Client: A tyrosine near the target's N-terminus meets both helices of my 69-residue minibinder. The target is a gliding motility-associated C-terminal domain-containing protein from Bacteroidota.

Target sequence: MKVINYISIFLTLVSFSALAQEIDRSVIGVTGSEGSNGNTIVTSTIGETVIQTLDNAPYFYTQGFQQPVRIQDLIFYDITVEPASCIGQNNGFARIENITGCSGPYTILWSNGKTGSFNGNLGAGEYSVQITSSDNCTSQNYNFTVGTISNAPCILKFYSGITPNADDINDKWVIDNIEAFPENEVNIFNRLGNRIYKATNYNNNNVVWSGQNLSGGNSPSDTYFFVFEASGVIEKGWIELTR

Starting binder: SELQRVLNLSKMLRNQLKQKIAELEKYIREEGPDNEAAKENLRFLKAILAATEALMAEIKRDMAEEAAQ

Predicted starting complex, target first:
């Protein structure tokens, strides 16, 4: 039986965490608050709720705050945060698991308005989540960052061929990482220099070229030429249409 | 059980440490890339996080052993 040892180690970690929080205030150079006065709640959150919870146990009291916090009034959970693949992609996610405490079922609300245990399609950015139980316990707001695996912007890749034969293989002209350049313009020309396709906000889905011309008919097998424009990007190339 | 209570409290501490680490990483990246004292405190926080996760693993192992008996 090792419970007393675990409690001692835990309290030591809480003490180190409180020290780290005091150091954090000092090294960031915050004199507590440019005009905010007492909004040091962020700097006091590490360990404070945990210390108050232990005050309801027979073995621990702190210099803590006014109201005791009981373990049955707390929500516990695991959270996983995964980054997006590159700057501009939206394939990051966050997931909450193993919710306990208070009375379930639980409502999970993310800062982007999504609900439930999984929040997908996240780009790099700052997010938060809060959990509410059916008996109206509410977790503290948990702030987290979705980063990127690559620190470089996503690189556009323009595929050089399509085969619009309805086999779901290369039926559409795909631009990899187009999601990073949502405001864009695509123009496609035939060999004579006549424009046969124009679109704004090309997205590989509902705004996409499948070999149609401006009249809605099918463009013949040939080499076509594209011009892609977005803020800071101008790309040109060719597309081989094969029927 | 008391093991479950300590595990739950350790999860809260781990989550708070992760949040503070992310905040300090953001500060260093955006506002204080030359703040060596902040970088040292970041290493301290990461060590505390690693120790907290090790404690949680030990508690989970003991709980699994008790359930197997």
């Amino acid at each position: 039986m090792k419970v007393i040892n675990y409690i001692s180690i835990f309290l030591t970690l809480v003490s180190f965490s409180a020290l780290a929080q005091e150091i954090d205030r000092s090294v960031i150079g915050v004199t507590g608050s440019e005009g905010s006065n007492g909004n040091t709640i962020v700097t006091s959150t590490i360990g404070e709720t945990v210390i108050q919870t232990l005050d309801n146990a027979p073995y621990f009291y702190t210099q803590g705050f006014q109201q005791p916090v009981r373990i049955q009034d707390l929500i516990f959970y695991d959270i996983t945060v995964e980054p997006a693949s590159c700057i501009g992609q939206n394939n990051g996610f966050a997931r909450i698991e193993n919710i306990t405490g208070c009375s379930g079922p639980y409502t999970i609300l993310w800062s982007n308005g999504k609900t439930g245990s999984f929040n997908g399609n996240l780009g790099a950015g700052e997010y938060s989540v809060q959990i509410t139980s059916s008996d109206n316990c509410t977790s503290q707001n948990y702030n987290f960052t979705v980063g990127t695996i690559s620190n470089a912007p996503c690189i556009l890749k323009f595929y050089s061929g399509i085969t619009p034969n309805a086999d779901d293989i290369n039926d559409k002209w795909v631009i990899d990482n187009i999601e990073a350049f949502p405001e864009n313009e695509v123009n496609i020309f035939n060999r004579l220099g006549n424009r046969i396709y124009k679109a704004t906000n090309y997205n590989n889905n509902n705004v996409v070229w499948s070999g149609q011309n401006l009249s809605g008919g099918n463009s013949p097998s040939d080499t076509y030429f594209f011009v892609f424009e977005a803020s800071g990007v101008i790309e040109k190339g060719w597309i081989e249409l094969t029927r | 059980s008391e093991l479950q209570r300590v595990l739950n409290l350790s999860k809260m501490l781990r989550n708070q440490l992760k949040q503070k680490i992310a905040e300090l990483e953001k500060y260093i990246r955006e506002e204080g890339p030359d703040n060596e004292a902040a970088k040292e405190n970041l290493r301290f926080l990461k060590a505390i996080l690693a120790a907290t996760e090790a404690l949680m693993a030990e508690i989970k192992r003991d709980m699994a052993e008790e359930a197997a008996q």

Consultant: That is the target's Tyr6. Every structure and outcome here comes from computational prediction, with no laboratory measurement behind it.

Client: With that binder as the working design, what do R5M and L55E do?

Consultant: Predicted affinity falls sharply. Binder Arg5 has no stable contact, but Leu55, in helix 2, rests against the target's Tyr6, Ile9 and Phe10. The variant has no reliable placement, plausibly because glutamate brings a charge to that hydrophobic patch.

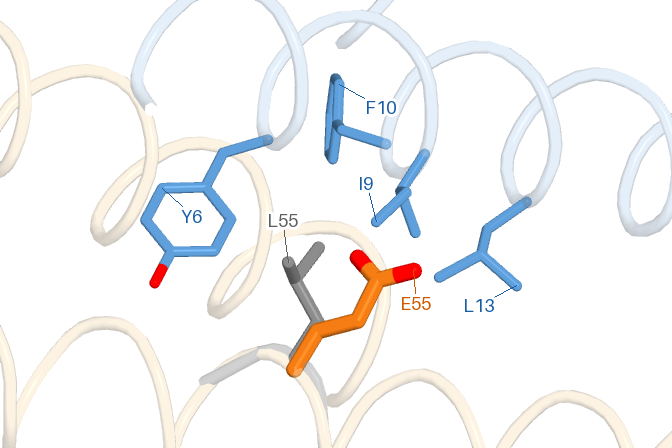
L55E beside target Tyr6, Ile9 and Phe10, with the old side chain gray, the new one orange and target residues blue. In every panel, a dashed line is a polar contact in that particular model; the text goes by what most predictions agree on, which may be fewer bonds.

Client: How about N15S, L24Q and I48V?

Consultant: They are predicted to be very damaging, leaving the binding mode uncertain. Binder Asn15 hydrogen-bonds to the target's Tyr77 backbone, while binder Leu24 and Ile48 touch target Asp24 and Phe16, respectively. The shorter serine and valine may fall short of their partners, though no substitution is isolated.

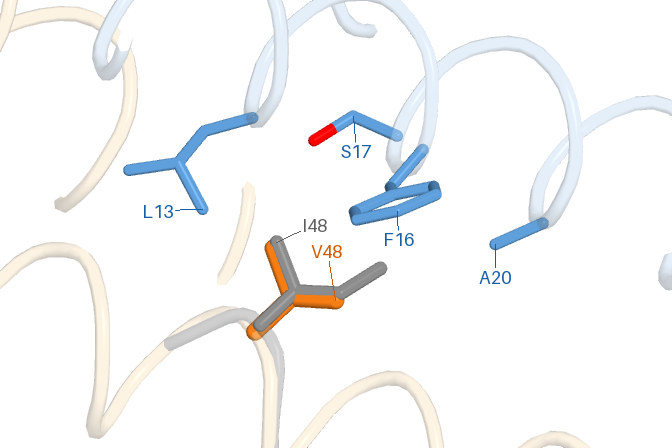
I48V near target Leu13, Phe16 and Ala20.

Client: And L3K, N8D and Q16M?

Consultant: Predicted affinity rises, and this becomes the working design. Binder Lys3 keeps leucine's contacts with target Val3 and Tyr6, presumably through its hydrocarbon stem. Binder Asp8 stays against target Phe76 and adds a hydrogen bond to Thr100. Binder Met16 gives up glutamine's bonds to the target's Thr45 and Gly47 backbone and only grazes Ser17. The new bond may help, but the contacts don't fully explain the gain.

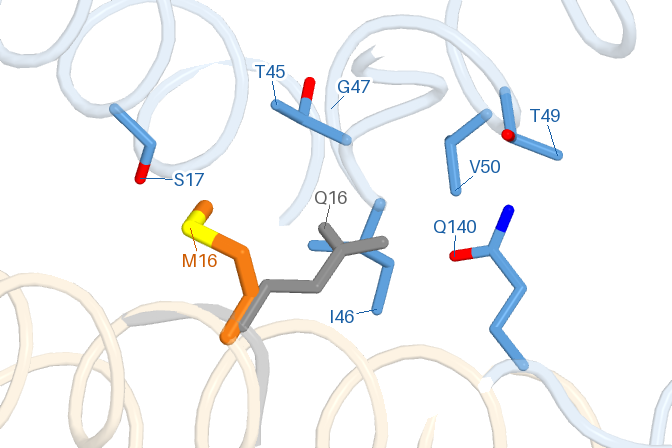
Q16M with target Ser17, Thr45, Ile46 and Gly47.

Client: What happens with N15Y and Q19V?

Consultant: The pair is predicted to diminish binding greatly. Binder Asn15 and Gln19 both lie against target Tyr142 and hydrogen-bond to the target backbone, at Tyr77 and Asn143 respectively. Valine's side chain cannot hydrogen-bond and tyrosine is much bulkier than asparagine, which may be why no dependable complex emerges.

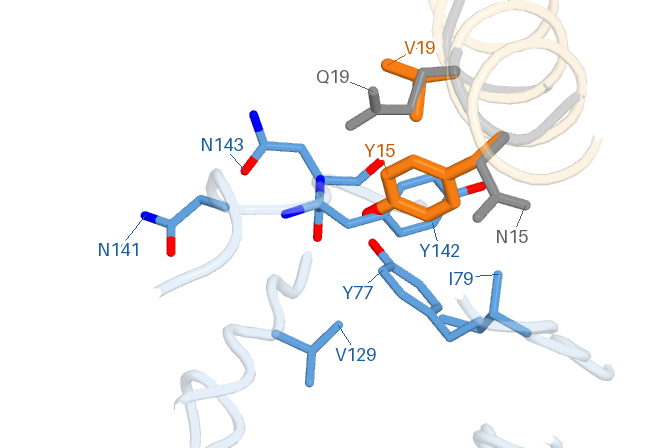
N15Y and Q19V beside target Tyr77, Tyr142 and Asn143.

Client: What about D8T with F44Y?

Consultant: Predicted affinity falls steeply, and the binder's position becomes unclear. In the working design, Asp8 bonds to target Thr100, and Phe44 nestles among target Phe16, Leu19 and Ala20. A hydroxyl may be costly in that nonpolar spot, although replacing the aspartate could also matter.

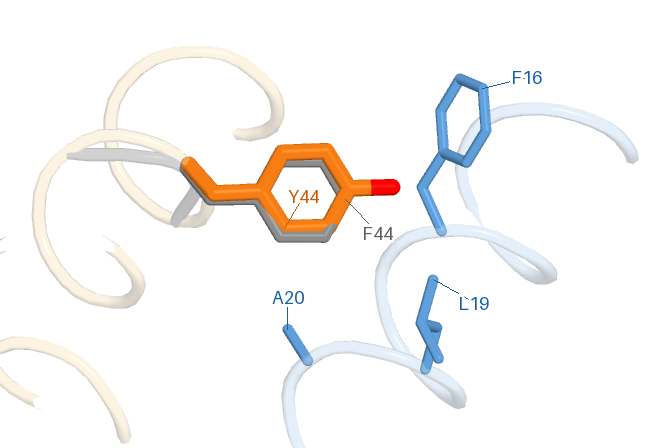
F44Y among target Phe16, Leu19 and Ala20.

Client: How do L13S, L55R and D62K fare?

Consultant: They are predicted to be harmful. Beforehand, binder Leu13 and Leu55 both touch target Phe10, and binder Asp62 bonds to target Lys2 and Tyr6. The variant docks differently: its Arg55 meets target Trp238 and forms a salt bridge with Glu240, its Ser13 skims target Arg191, and its Lys62 lacks a lasting partner. Losing the leucines probably makes the original site less attractive.

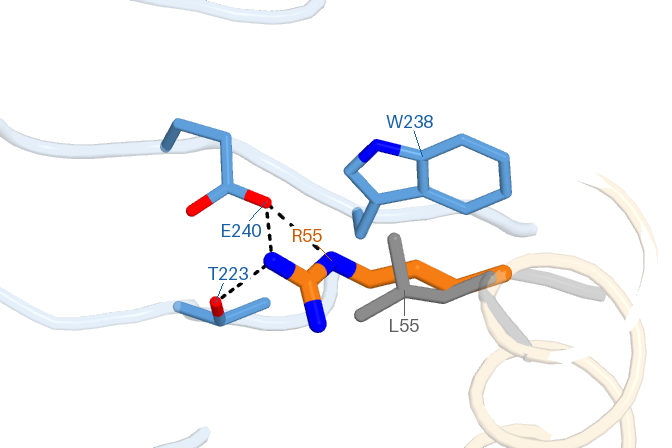
L55R with target Thr223, Trp238 and Glu240.

Client: What follows from D8N, Q19E and N41S?

Consultant: A large fall in predicted affinity, with no trustworthy pose. Binder Asn41 touches target Ile23 and hydrogen-bonds to Asp24 and the Ala20 backbone, a span serine may be too short for. The other substitutions remove a charge near target Thr100 and add one near Asn143, so the cause stays open.

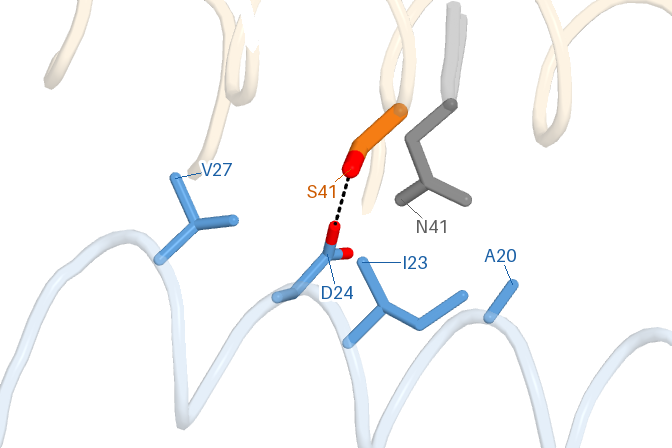
N41S beside target Ala20, Ile23 and Asp24.

Client: And R5E, D8A and M16Q?

Consultant: That set is predicted to be severely harmful, and no convincing complex forms. Binder Arg5 and Met16 only brush the target, and the starting binder docks with Gln16. Suspicion therefore falls on alanine, which cannot keep the bond to target Thr100, or on the charge reversal at binder position 5.

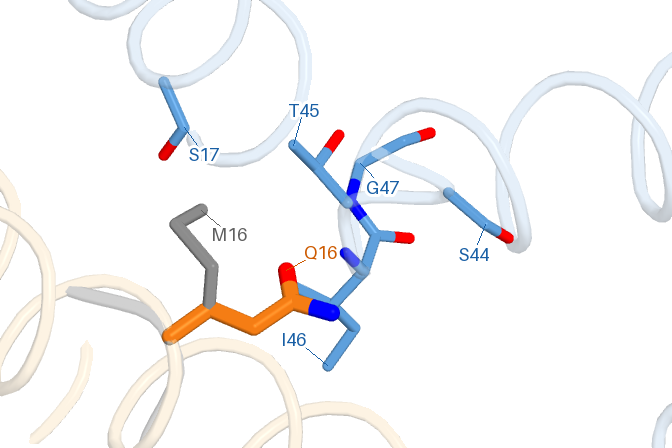
M16Q near target Ser17, Thr45, Ile46 and Gly47.

Client: What do K3L, D8N and S10F give?

Consultant: They are predicted to diminish binding markedly. Binder Leu3 and Asn8 keep their predecessors' contacts, including the bond to target Thr100. The new phenylalanine reaches target Tyr6 as well as target Phe10, but the binder shifts, and its Leu55 loses both rings. Crowding by the larger side chain is a reasonable guess.

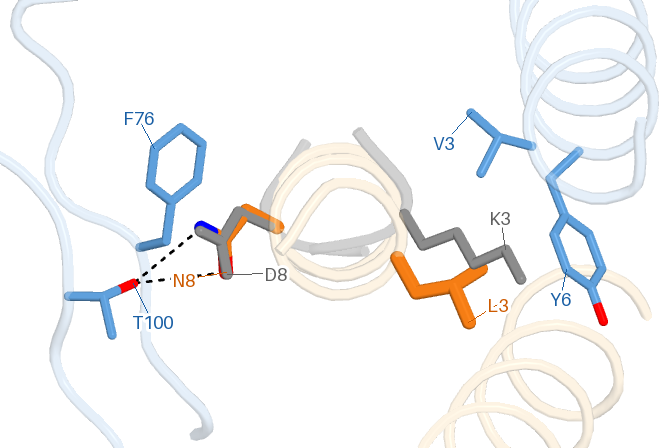
K3L and D8N with target Val3, Tyr6, Phe76 and Thr100.

Client: How about D8V, L13I and L17I?

Consultant: Predicted affinity falls a long way, and the docking is unresolved. The binder's Leu13 fits against target Phe10, Leu13 and Ile46, whereas its Leu17 hardly reaches target Ser17. Valine removes the hydrogen-bonding group at binder position 8, and all the new residues are beta-branched, which may suit the helix and its packing less well.

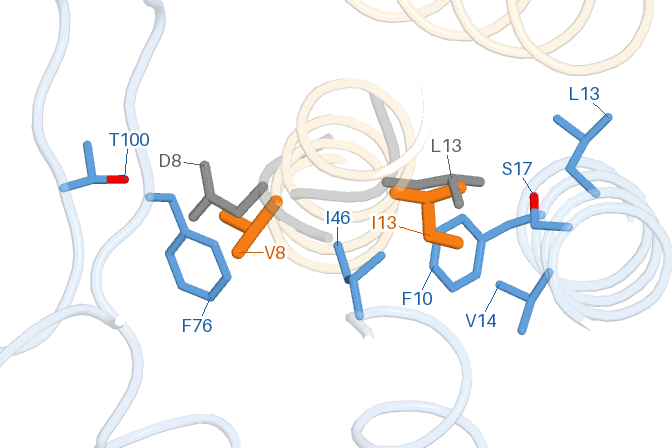
L13I and D8V near target Phe10, Ile46, Phe76 and Thr100.

Client: What about K20Q and A22Q?

Consultant: Together they are predicted to boost binding, and both join the working design. Where binder Lys20 only grazes target Gln21, Gln20 hydrogen-bonds to target Asp24. Binder Gln22, unlike alanine, reaches target Phe144 and bonds to the Thr145 backbone. Binder Glu23 and Asn35 also gain bonds, to target Asn39 and the Val27 backbone, so the benefit may be spread out.

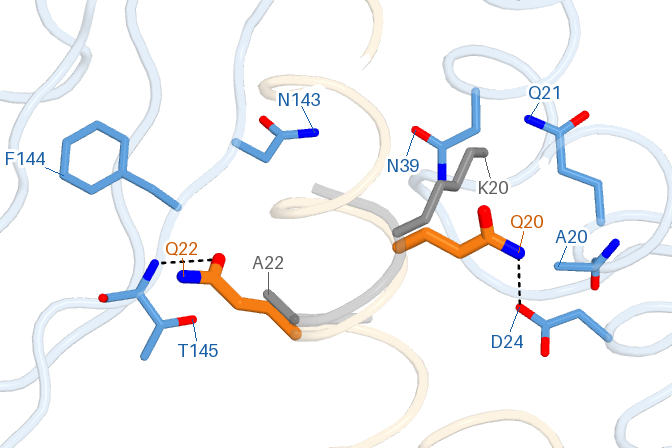
K20Q and A22Q beside target Asp24, Phe144 and Thr145.

Client: And R5I, Q22G and L24S?

Consultant: These are predicted to be advantageous and are carried forward. Binder Ile5 keeps arginine's contact with target Ile71 and adds Thr53, while binder Ala51 now meets target Leu13. However, binder Gly22 loses glutamine's contacts, and Ser24 trades leucine's contact with target Ile28 for a faint one with Asp24. The added nonpolar packing may outweigh those losses.

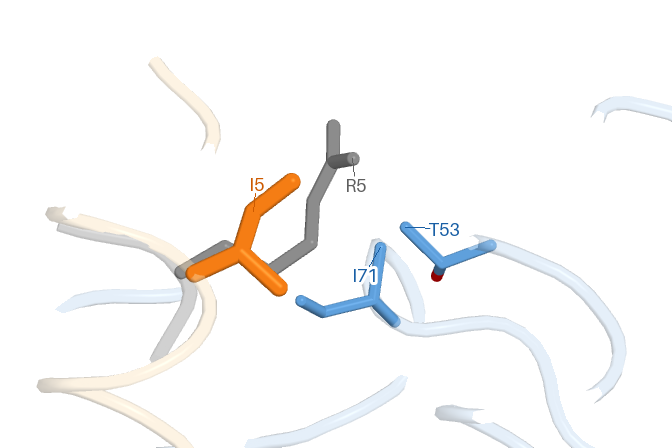
R5I with target Thr53 and Ile71.

Client: How do D8Q, L13K and S24T compare?

Consultant: They are predicted to be highly damaging, with no credible placement. Binder Asp8 touches target Phe76 and binder Ser24 is peripheral, but the binder's Leu13 sits among target Phe10, Leu13, Val14 and Ile46. Burying lysine's charge there seems the likeliest problem.

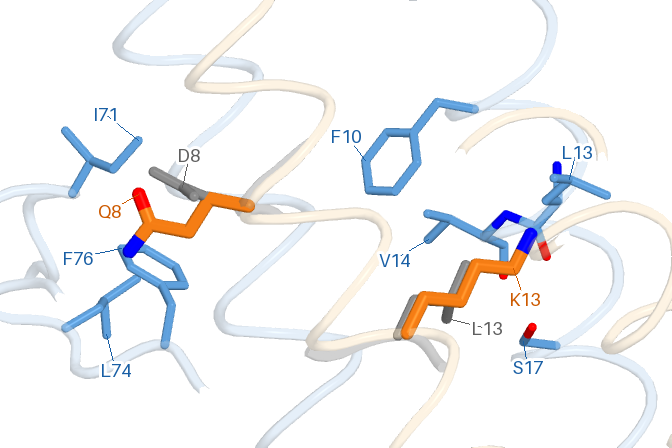
L13K and D8Q near target Phe10, Leu13, Val14 and Phe76.

Client: What happens with K3V, K26R and A37N?

Consultant: They are predicted to be tolerated, with essentially no change, so the working design stays. The new valine keeps target Val3 but loses Tyr6. Binder Arg26 adds a salt bridge to its existing contact with target Glu126, and binder Asn37 touches target Val27 as alanine does. Gains and losses may cancel.

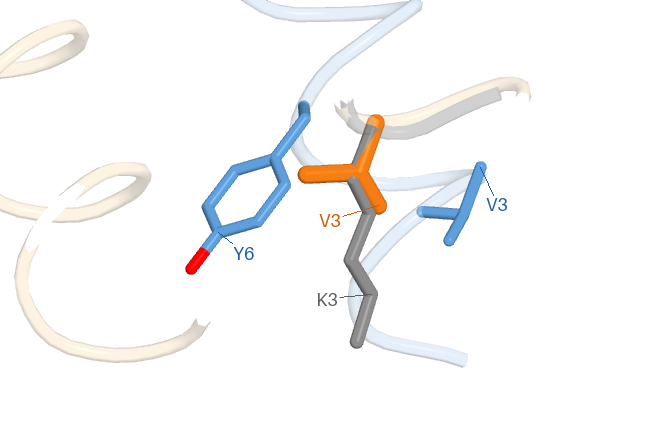
K3V beside target Val3 and Tyr6.

Client: And Q20N, Y27L and A51M?

Consultant: Predicted affinity falls. Binder Gln20 hydrogen-bonds to target Asp24 and the Ala20 backbone, whereas asparagine, one carbon shorter, makes only glancing contacts. Binder positions 27 and 51 still meet target Ile28 and Leu13, so lost reach at position 20 is the most evident explanation.

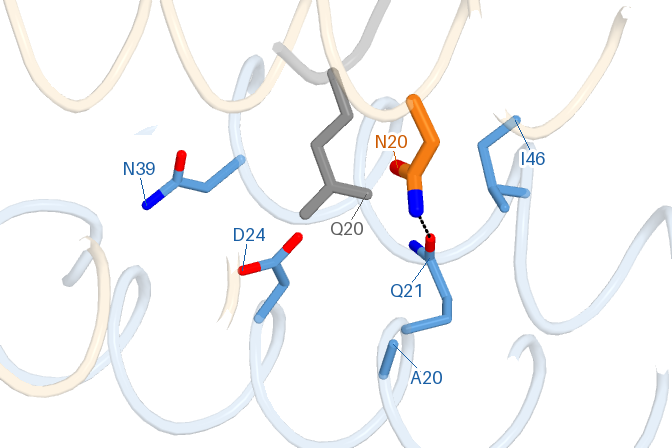
Q20N with target Ala20, Gln21 and Asp24.

Client: What do A37L and I59E do?

Consultant: They are predicted to diminish binding heavily. Binder Ile59 lies against target Tyr6, but glutamate there holds no contact, and binder Leu37 touches target Val27 less than alanine does. The binder shifts, and its Lys3 leaves target Val3 and Tyr6. Either charge beside the ring or extra bulk at position 37 could be responsible.

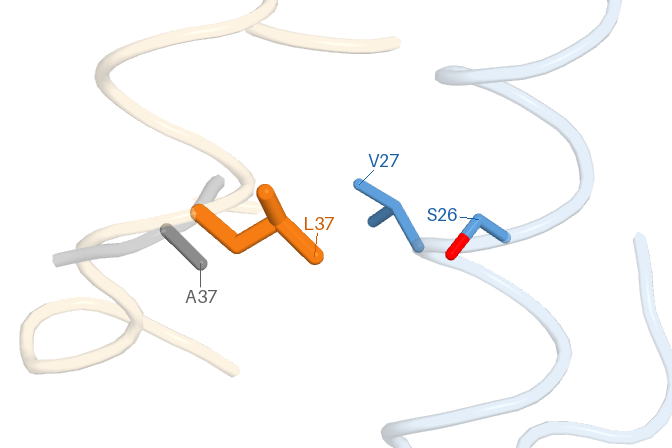
A37L near target Ser26 and Val27.

Client: Which design comes out best overall?

Consultant: The one carrying L3K, R5I, N8D, Q16M, K20Q, A22G and L24S. Its predicted affinity is far above the starting binder's, and its interface is modelled with confidence.

Its sequence: SEKQIVLDLSKMLRNMLKQQIGESEKYIREEGPDNEAAKENLRFLKAILAATEALMAEIKRDMAEEAAQ

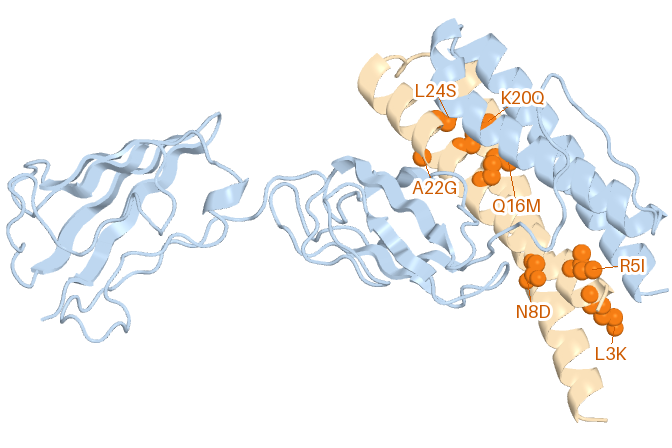
The whole final complex, with the target pale blue, the binder pale orange and side chains that differ from the start as orange spheres.

Client: So what does this target want from a binder?

Consultant: The substitutions come in groups, so individual roles are inferences. The predictions favor a nonpolar face against the target's N-terminal helical stretch: binder Leu13 and Leu55 around target Phe10, binder Ile59 on target Tyr6, and binder Phe44 and Ile48 on target Phe16. Binder Ile5 extends the packing to target Thr53 and Ile71.

Around that face, they favor amides of the right length for hydrogen bonding: binder Asn15 and Gln19 for the target backbone at Tyr77 and Asn143, and binder Gln20 and Asn41 for target Ala20 and Asp24. Aspartate looks safest at binder position 8, since every variant replacing it fares much worse, though its bond to target Thr100 does not persist. Binder positions 3, 22 and 26 appear more flexible.

The predictions argue against charge at binder positions 13, 55 and 59, a bulky ring at position 10, and shortening the amides that reach the target.